# Nanobody replacements against a KTSC domain-containing protein

The target is a KTSC domain-containing protein from Eubacteriales.

Target sequence: MDINFNIGFGKIDSLSWDSSLLKIQFSNGEVIVYENITFTEYQQLLSYLTAADKLSIEAMLNEMEMYHVHYVA

Starting nanobody, numbered sequentially along the chain: QVQLQESGGGLVQAGGSLRLSCAASGNTFSIQSMGWYRQAPGKEREFVAGINDVGTFYADSVKGRFTISRDNAKNTVYLQMNSLKPEDTAVYYCAADLYGEEDIYWGQGTQVTVSS

Folding the sequences together gives this model.
């Protein structure tokens, strides 16, 4: 049985940060923008992505979805 | 390569507590993060809690009731589950992510059953 994560956004294709907005493009084509993300939080996510730390990436995305305003762009 | 062994599951009444343990063996120095997931009958496996060198992480449904902790000397991660509800009934899986490896390592799971 394949492991399913509740985040449901697929693999991250790209991300960018500008003026507290974190924009993530997922491999399924969906783009999500998270508000009020500090540069330090962005750098932390980049660190997890560089390390391919999949559990930490998922955990951080789950927290951002819980505690930050976000919308589909 | 790591192996993960869960323990501590069981039957408990609503409002009760359980503490799960997950002992890691093998290439434990490469572990970047560990966590707990659960799967209830008829549902997808879902994230419960995670821990890495930066901090701890929780699903909204368990925040304030569950606490993840780690004993690095024993290569063991714990999940303290308080104020248990029937909806917490599931098989709980320990997971580990290793630096430089593509796959997540999983334990065999331990059953937690919360009766009303």
């Amino acid at each position: 049985m394949d492991i399913n994560f509740n985040i449901g956004f697929g693999k991250i294709d790209s991300l960018s940060w500008d003026s507290s907005l974190l924009k993530i493009q997922f491999s399924n084509g969906e783009v999500i923008v998270y508000e009020n993300i500090t540069f330090t939080e962005y750098q932390q996510l980049l660190s997890y992505l560089t390390a391919a730390d999949k559990l930490s990436i998922e955990a951080m995305l789950n927290e951002m979805e819980m505690y930050h305003v976000h919308y589909v762009a | 390569q790591v192996q993960l062994q869960e323990s501590g599951g069981g039957l408990v009444q609503a409002g009760g507590s359980l503490r799960l343990s997950c002992a890691a063996s093998g290439n434990t120095f490469s572990i970047q993060s560990m966590g707990w997931y659960r799967q209830a009958p008829g549902k997808e496996r879902e994230f419960v809690a995670g821990i890495n060198d930066v901090g701890t992480f929780y699903a909204d449904s368990v925040k304030g009731r569950f606490t993840i902790s780690r004993d690095n000397a024993k290569n063991t991660v714990y999940l303290q589950m308080n104020s248990l509800k029937p909806e917490d009934t599931a098989v709980y899986y320990c997971a580990a992510d290793l630096y430089g490896e593509e796959d997540i390592y999983w334990g065999q799971g331990t059953q937690v059953t919360v009766s009303s």

All structures and binding outcomes here are computed predictions, not measurements.

## Ala95 to Gly

The starting nanobody is the first working design, and its placement on the target is too uncertain to assign contacts. Is changing Ala95 to Gly, in its CDR3 loop, likely to make it stickier?

Prediction: No, it is likely less sticky. Placement remains uncertain, so contacts cannot explain the loss.

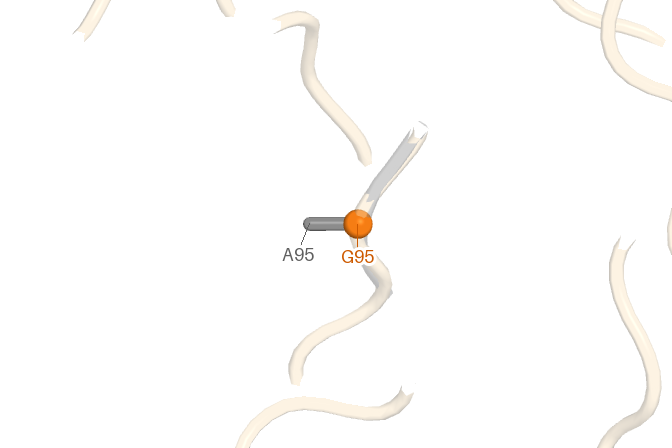
Ala95 to Gly in overlay, old side chain gray and new orange, with no target residue (blue in other views) near enough to draw. In every panel, a dashed line is a polar contact in that particular model; the description keeps to bonds found in a majority of the models.

## Asp97 to Glu

Binder Asp97, in CDR3, also has no assignable partner. How would lengthening it to Glu change engagement with the target?

Prediction: Modelled engagement weakens, although the charge is preserved. No reliable pose emerges to show why.

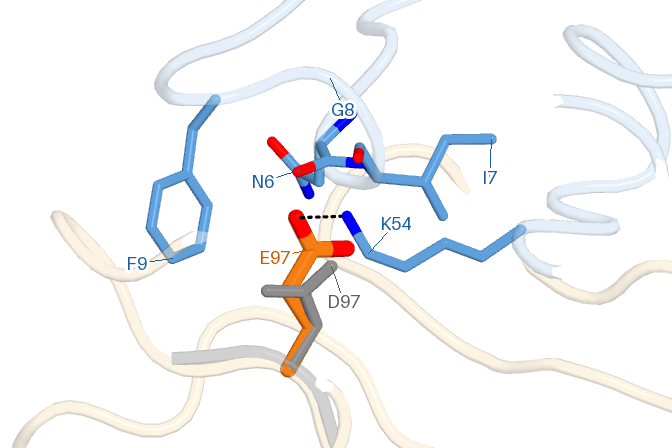
Asp97 to Glu in overlay, with target Asn6, Ile7, Gly8, Phe9 and Lys54.

## Tyr58 to Phe

The contacts of binder Tyr58, in CDR2, are likewise unknown. Is there any binding penalty from Tyr58 to Phe, which removes a hydroxyl?

Prediction: Yes, a penalty is expected, and the still unsettled complex offers no reason. The working design stays unchanged.

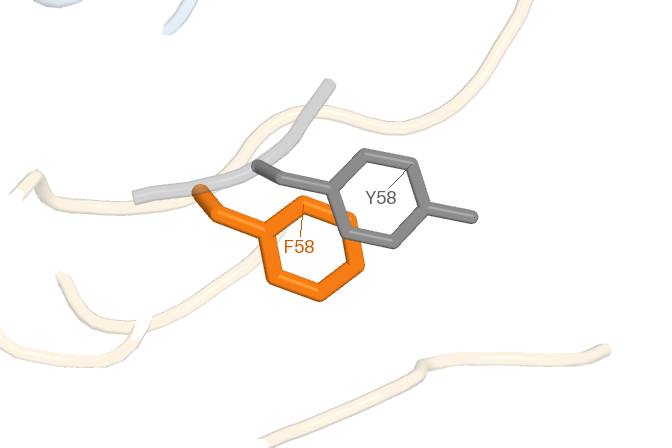
Tyr58 to Phe, with no target residue close enough to show.

## Gly55 to Phe

Binder Gly55, in CDR2, has no side chain and no established contact. In which direction does binding move with Gly55 to Phe?

Prediction: Upward: computed binding improves. A credible pose appears, with Phe55 against target Gln44. The ring probably supplies a packing surface that glycine lacks. Phe55 joins the working design.

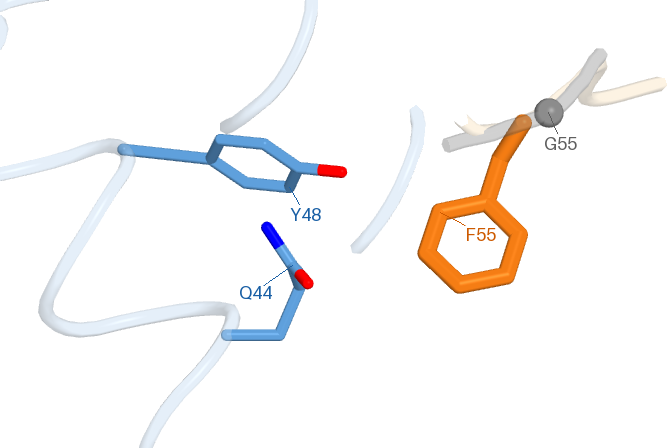
Gly55 to Phe, with target Gln44 and Tyr48.

## Ala96 to Phe

In the working design, Ala96 of CDR3 just grazes target Leu55. Is Ala96 to Phe likely to make the binder stickier?

Prediction: Yes, it is likely stickier. Phe96 also only brushes Leu55, so direct contact does not explain the gain. The replacement is carried forward.

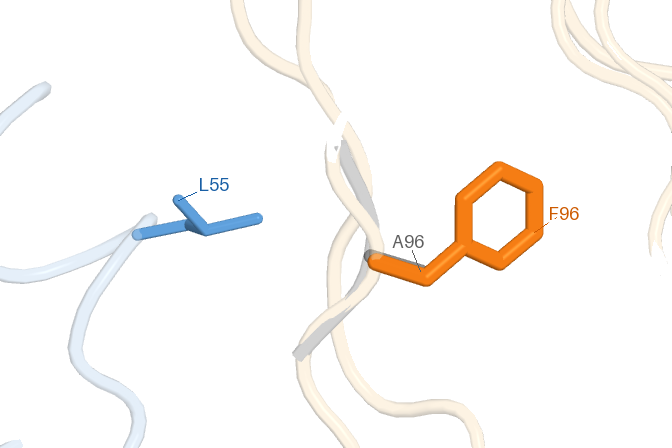
Ala96 to Phe, with target Leu55.

## Ser33 to Val

Binder Ser33, in CDR1, hydrogen-bonds to target Asp53. How would Ser33 to Val change engagement?

Prediction: Modelled engagement weakens greatly, and the candidate has no dependable pose. Valine has no hydroxyl to offer the carboxylate, a plausible cause.

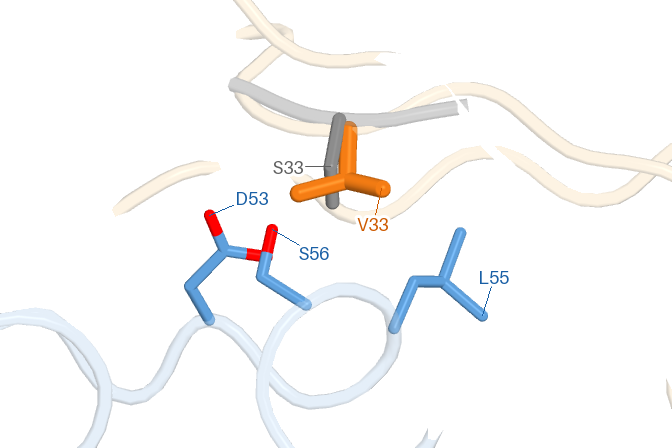
Ser33 to Val, overlaid on the earlier pose with target Asp53, Leu55 and Ser56.

## Ala95 to Tyr

Binder Ala95 now rests against target Leu55. Does Ala95 to Tyr carry any binding penalty?

Prediction: Yes, a large one is expected, and the binder's placement becomes uncertain. The ring may not fit where a methyl does. Since glycine also fares worse in the starting design, alanine may be about the size this position accepts.

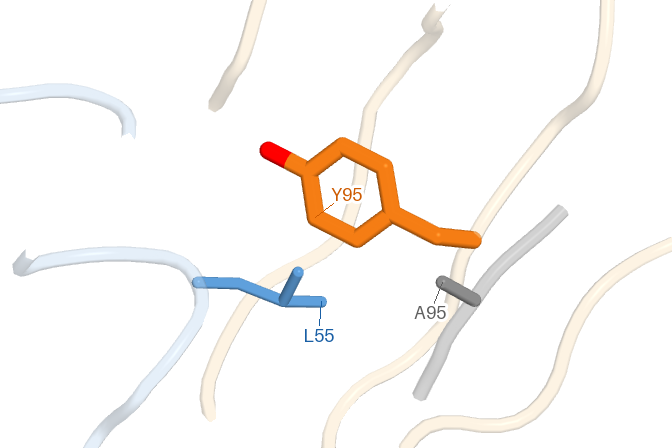
Ala95 to Tyr, with target Leu55.

## Ser33 to Asp

The working design still pairs Ser33 with target Asp53. For the Ser33 to Asp candidate, which way does binding go?

Prediction: Steeply downward in the model, with no trustworthy pose. Aspartate is polar, but its charged side chain cannot donate a hydrogen bond and probably repels Asp53.

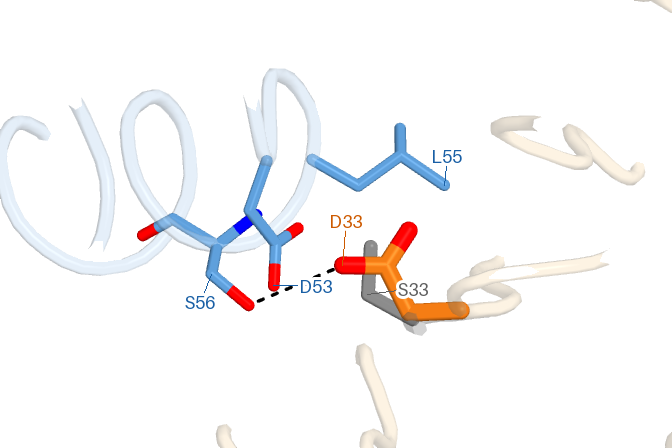
Ser33 to Asp, with target Asp53, Leu55 and Ser56.

## Ser33 to Leu

Ser33 to Leu exchanges the binder's hydrogen-bond partner for target Asp53 for a larger, hydrophobic residue. Is the candidate likely to be stickier?

Prediction: No, it is likely far less sticky, and it cannot be placed reliably. Leucine presumably sacrifices the bond while crowding a charged group with hydrocarbon.

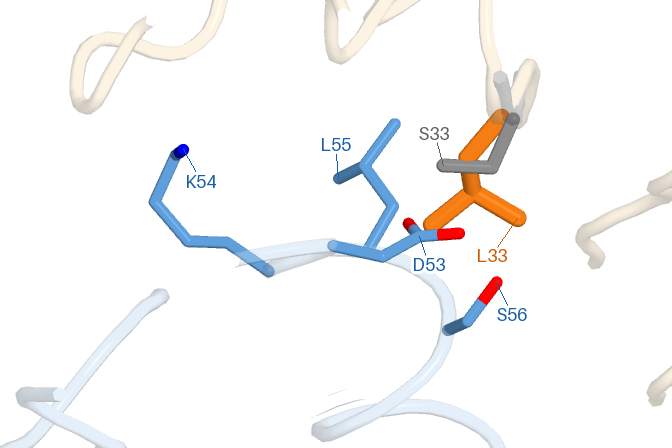
Ser33 to Leu, overlaid on the earlier pose with target Asp53, Lys54, Leu55 and Ser56.

## Asp97 to Asn

Binder Asp97 now lies against target Asp53, Lys54 and Leu55. It forms a salt bridge with Lys54 and hydrogen-bonds to the backbone of Lys54 and Leu55, but sits near the like charge of Asp53. How would Asp97 to Asn change engagement?

Prediction: Computed engagement weakens. Asn97 still touches Asp53, keeps the backbone bonds and adds one to target Ala52, while binder Ser33 gains contact with Leu55. However, the salt bridge disappears, binder Tyr99 leaves target Ala51, and the backbone of binder Glu101 loses its bond to Lys54.

The salt bridge seems worth more than relief from repulsion. Glutamate's earlier loss, though in an uncertain pose, suggests that length matters too. Asp97 stays.

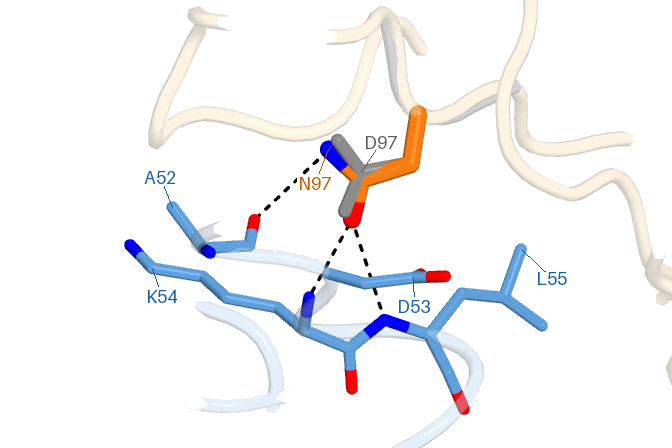
Asp97 to Asn, with target Ala52, Asp53, Lys54 and Leu55.

## Ser33 to Gln

Binder Ser33 reaches target Asp53 with a short side chain, whereas glutamine carries an amide on a longer one. Is there any penalty from Ser33 to Gln?

Prediction: Yes, the expected binding penalty is large, and no clear pose remains. Glutamine can donate hydrogen bonds, so that ability alone appears insufficient. Small size probably matters as well.

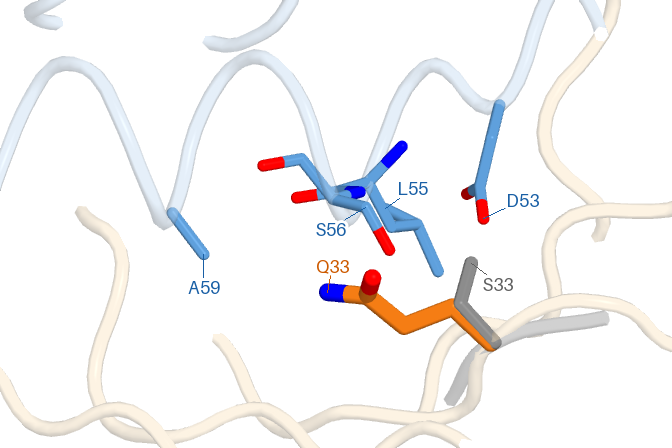
Ser33 to Gln, overlaid on the earlier pose with target Asp53, Leu55, Ser56 and Ala59.

## Phe57 to Gly

Binder Phe57, in CDR2, lies against target Ala59, Met60 and Glu63, all helical residues. In which direction does Phe57 to Gly move binding?

Prediction: Upward: modelled binding improves. Gly57 only skims Ala59 and Glu63, but binder Phe55 leaves target Gln44 and settles on Ala59 and Met60. Binder Phe47, in the framework, gains contact with target Glu58.

Removing one ring apparently lets a neighbouring ring take over its patch, perhaps with a better fit. Gly57 enters the working design.

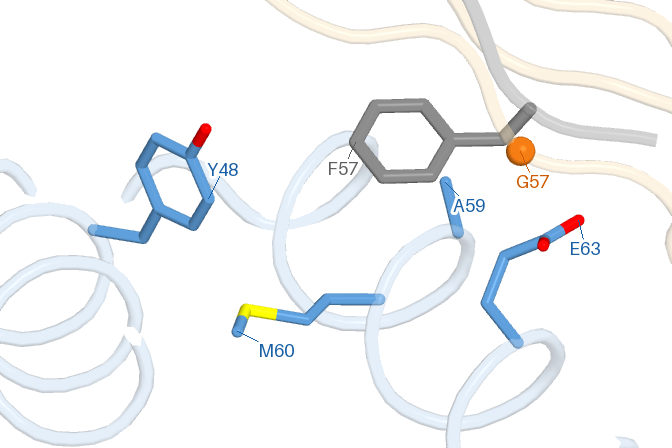
Phe57 to Gly, with target Tyr48, Ala59, Met60 and Glu63.

## Tyr99 to Asp

Binder Tyr99, in CDR3, leans on target Ala51. Is Tyr99 to Asp likely to make the binder stickier?

Prediction: No, it is likely less sticky. Asp99 finds no lasting contact, and binder Asp97 loses its salt bridge to target Lys54. The aromatic ring may both cover Ala51 and help position the loop, which a short carboxylate would do poorly.

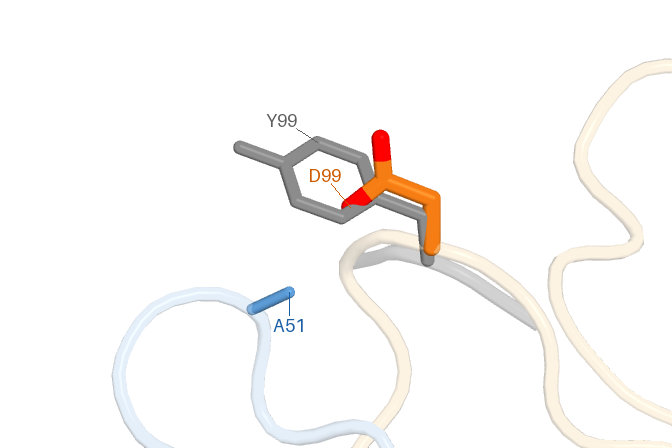
Tyr99 to Asp, with target Ala51.

## Gln32 to Arg

Binder Gln32, in CDR1, hydrogen-bonds to the backbone of target Ala51 and touches target Asp53. How would Gln32 to Arg change engagement?

Prediction: Computed engagement weakens sharply. Arg32 bonds to the backbone of target Ala51 and Ala52 and presses against Ala51 and Asp53. Meanwhile, binder Tyr99 loses Ala51, and binder Asp97 loses both its salt bridge to target Lys54 and its bond to the Leu55 backbone. The longer side chain seems to gain its contacts at the expense of more valuable ones in CDR3.

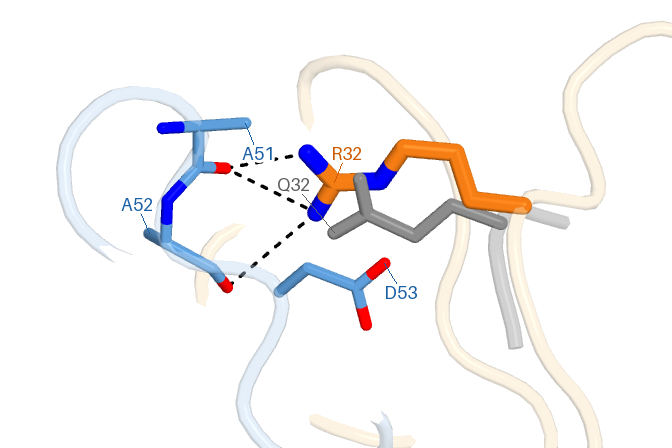
Gln32 to Arg, with target Ala51, Ala52 and Asp53.

## Tyr58 to Val

Binder Tyr58 now hydrogen-bonds through its backbone to target Glu63. Does Tyr58 to Val bring any binding penalty?

Prediction: Yes, a penalty is expected. The backbone bond survives, but the salt bridge between binder Lys63 and target Glu63 is lost. Tyrosine may support the local geometry, although that cannot be checked for the earlier phenylalanine candidate.

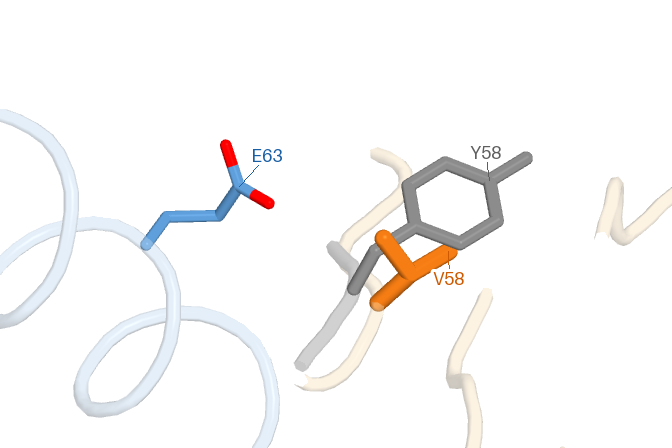
Tyr58 to Val, with target Glu63.

## Ser33 to Ile

Binder Ser33 retains its hydrogen bond to target Asp53 in the working design. For Ser33 to Ile, which way does binding move?

Prediction: Downward: modelled binding deteriorates greatly, leaving no convincing pose. Like the other replacements here, isoleucine is larger than serine and lacks its hydroxyl, and either difference could be responsible.

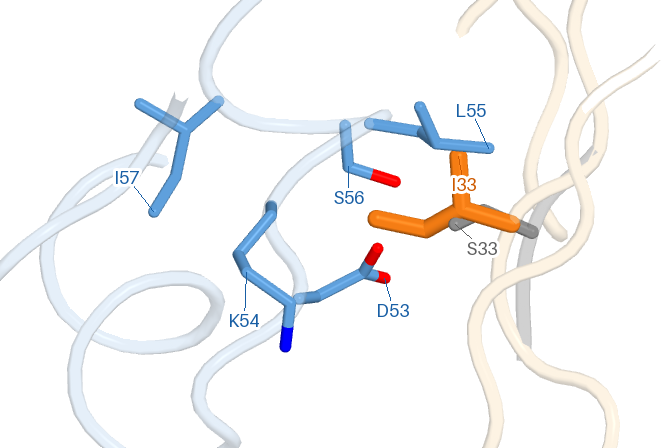
Ser33 to Ile, overlaid on the earlier pose with target Asp53, Lys54, Leu55, Ser56 and Ile57.

## The final design and what the target wants

The best design combines Gly55 to Phe, Ala96 to Phe and Phe57 to Gly. It is predicted to bind far better than the start, with moderate confidence in its interface.

Final sequence: QVQLQESGGGLVQAGGSLRLSCAASGNTFSIQSMGWYRQAPGKEREFVAGINDVFTGYADSVKGRFTISRDNAKNTVYLQMNSLKPEDTAVYYCAFDLYGEEDIYWGQGTQVTVSS

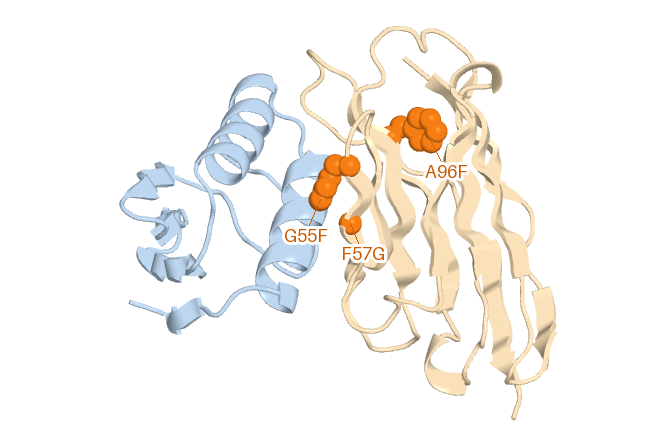
The final complex, target pale blue and binder pale orange, with side chains that differ from the start as orange spheres.

Along target Ala51 to Leu55, the predictions favor closely fitted polar partners on the binder: Gln32 for the Ala51 backbone, the small hydroxyl of Ser33 for Asp53, and the short carboxylate of Asp97 for Lys54 and the adjoining backbone. Binder Tyr99 covers Ala51 with an aromatic side chain, while small Ala95 joins Tyr37 and Ile104 around Leu55. Binder Phe96 is favored for reasons the contacts leave open.

On the helical surface, the predictions favor a ring at binder position 55 against target Ala59, Met60 and Glu63, with glycine at 57 and tyrosine at 58. The binder's framework also takes part, though no candidate alters it: Phe47 meets target Glu58, Ala59 and Asn62, and Lys63 pairs with target Glu63.

The predictions most strongly disfavor larger side chains at binder positions 32, 33 and 95. They also argue against shrinking Ala95, neutralizing or lengthening Asp97, and giving up Tyr58 or Tyr99. A new contact is best judged together with those it displaces.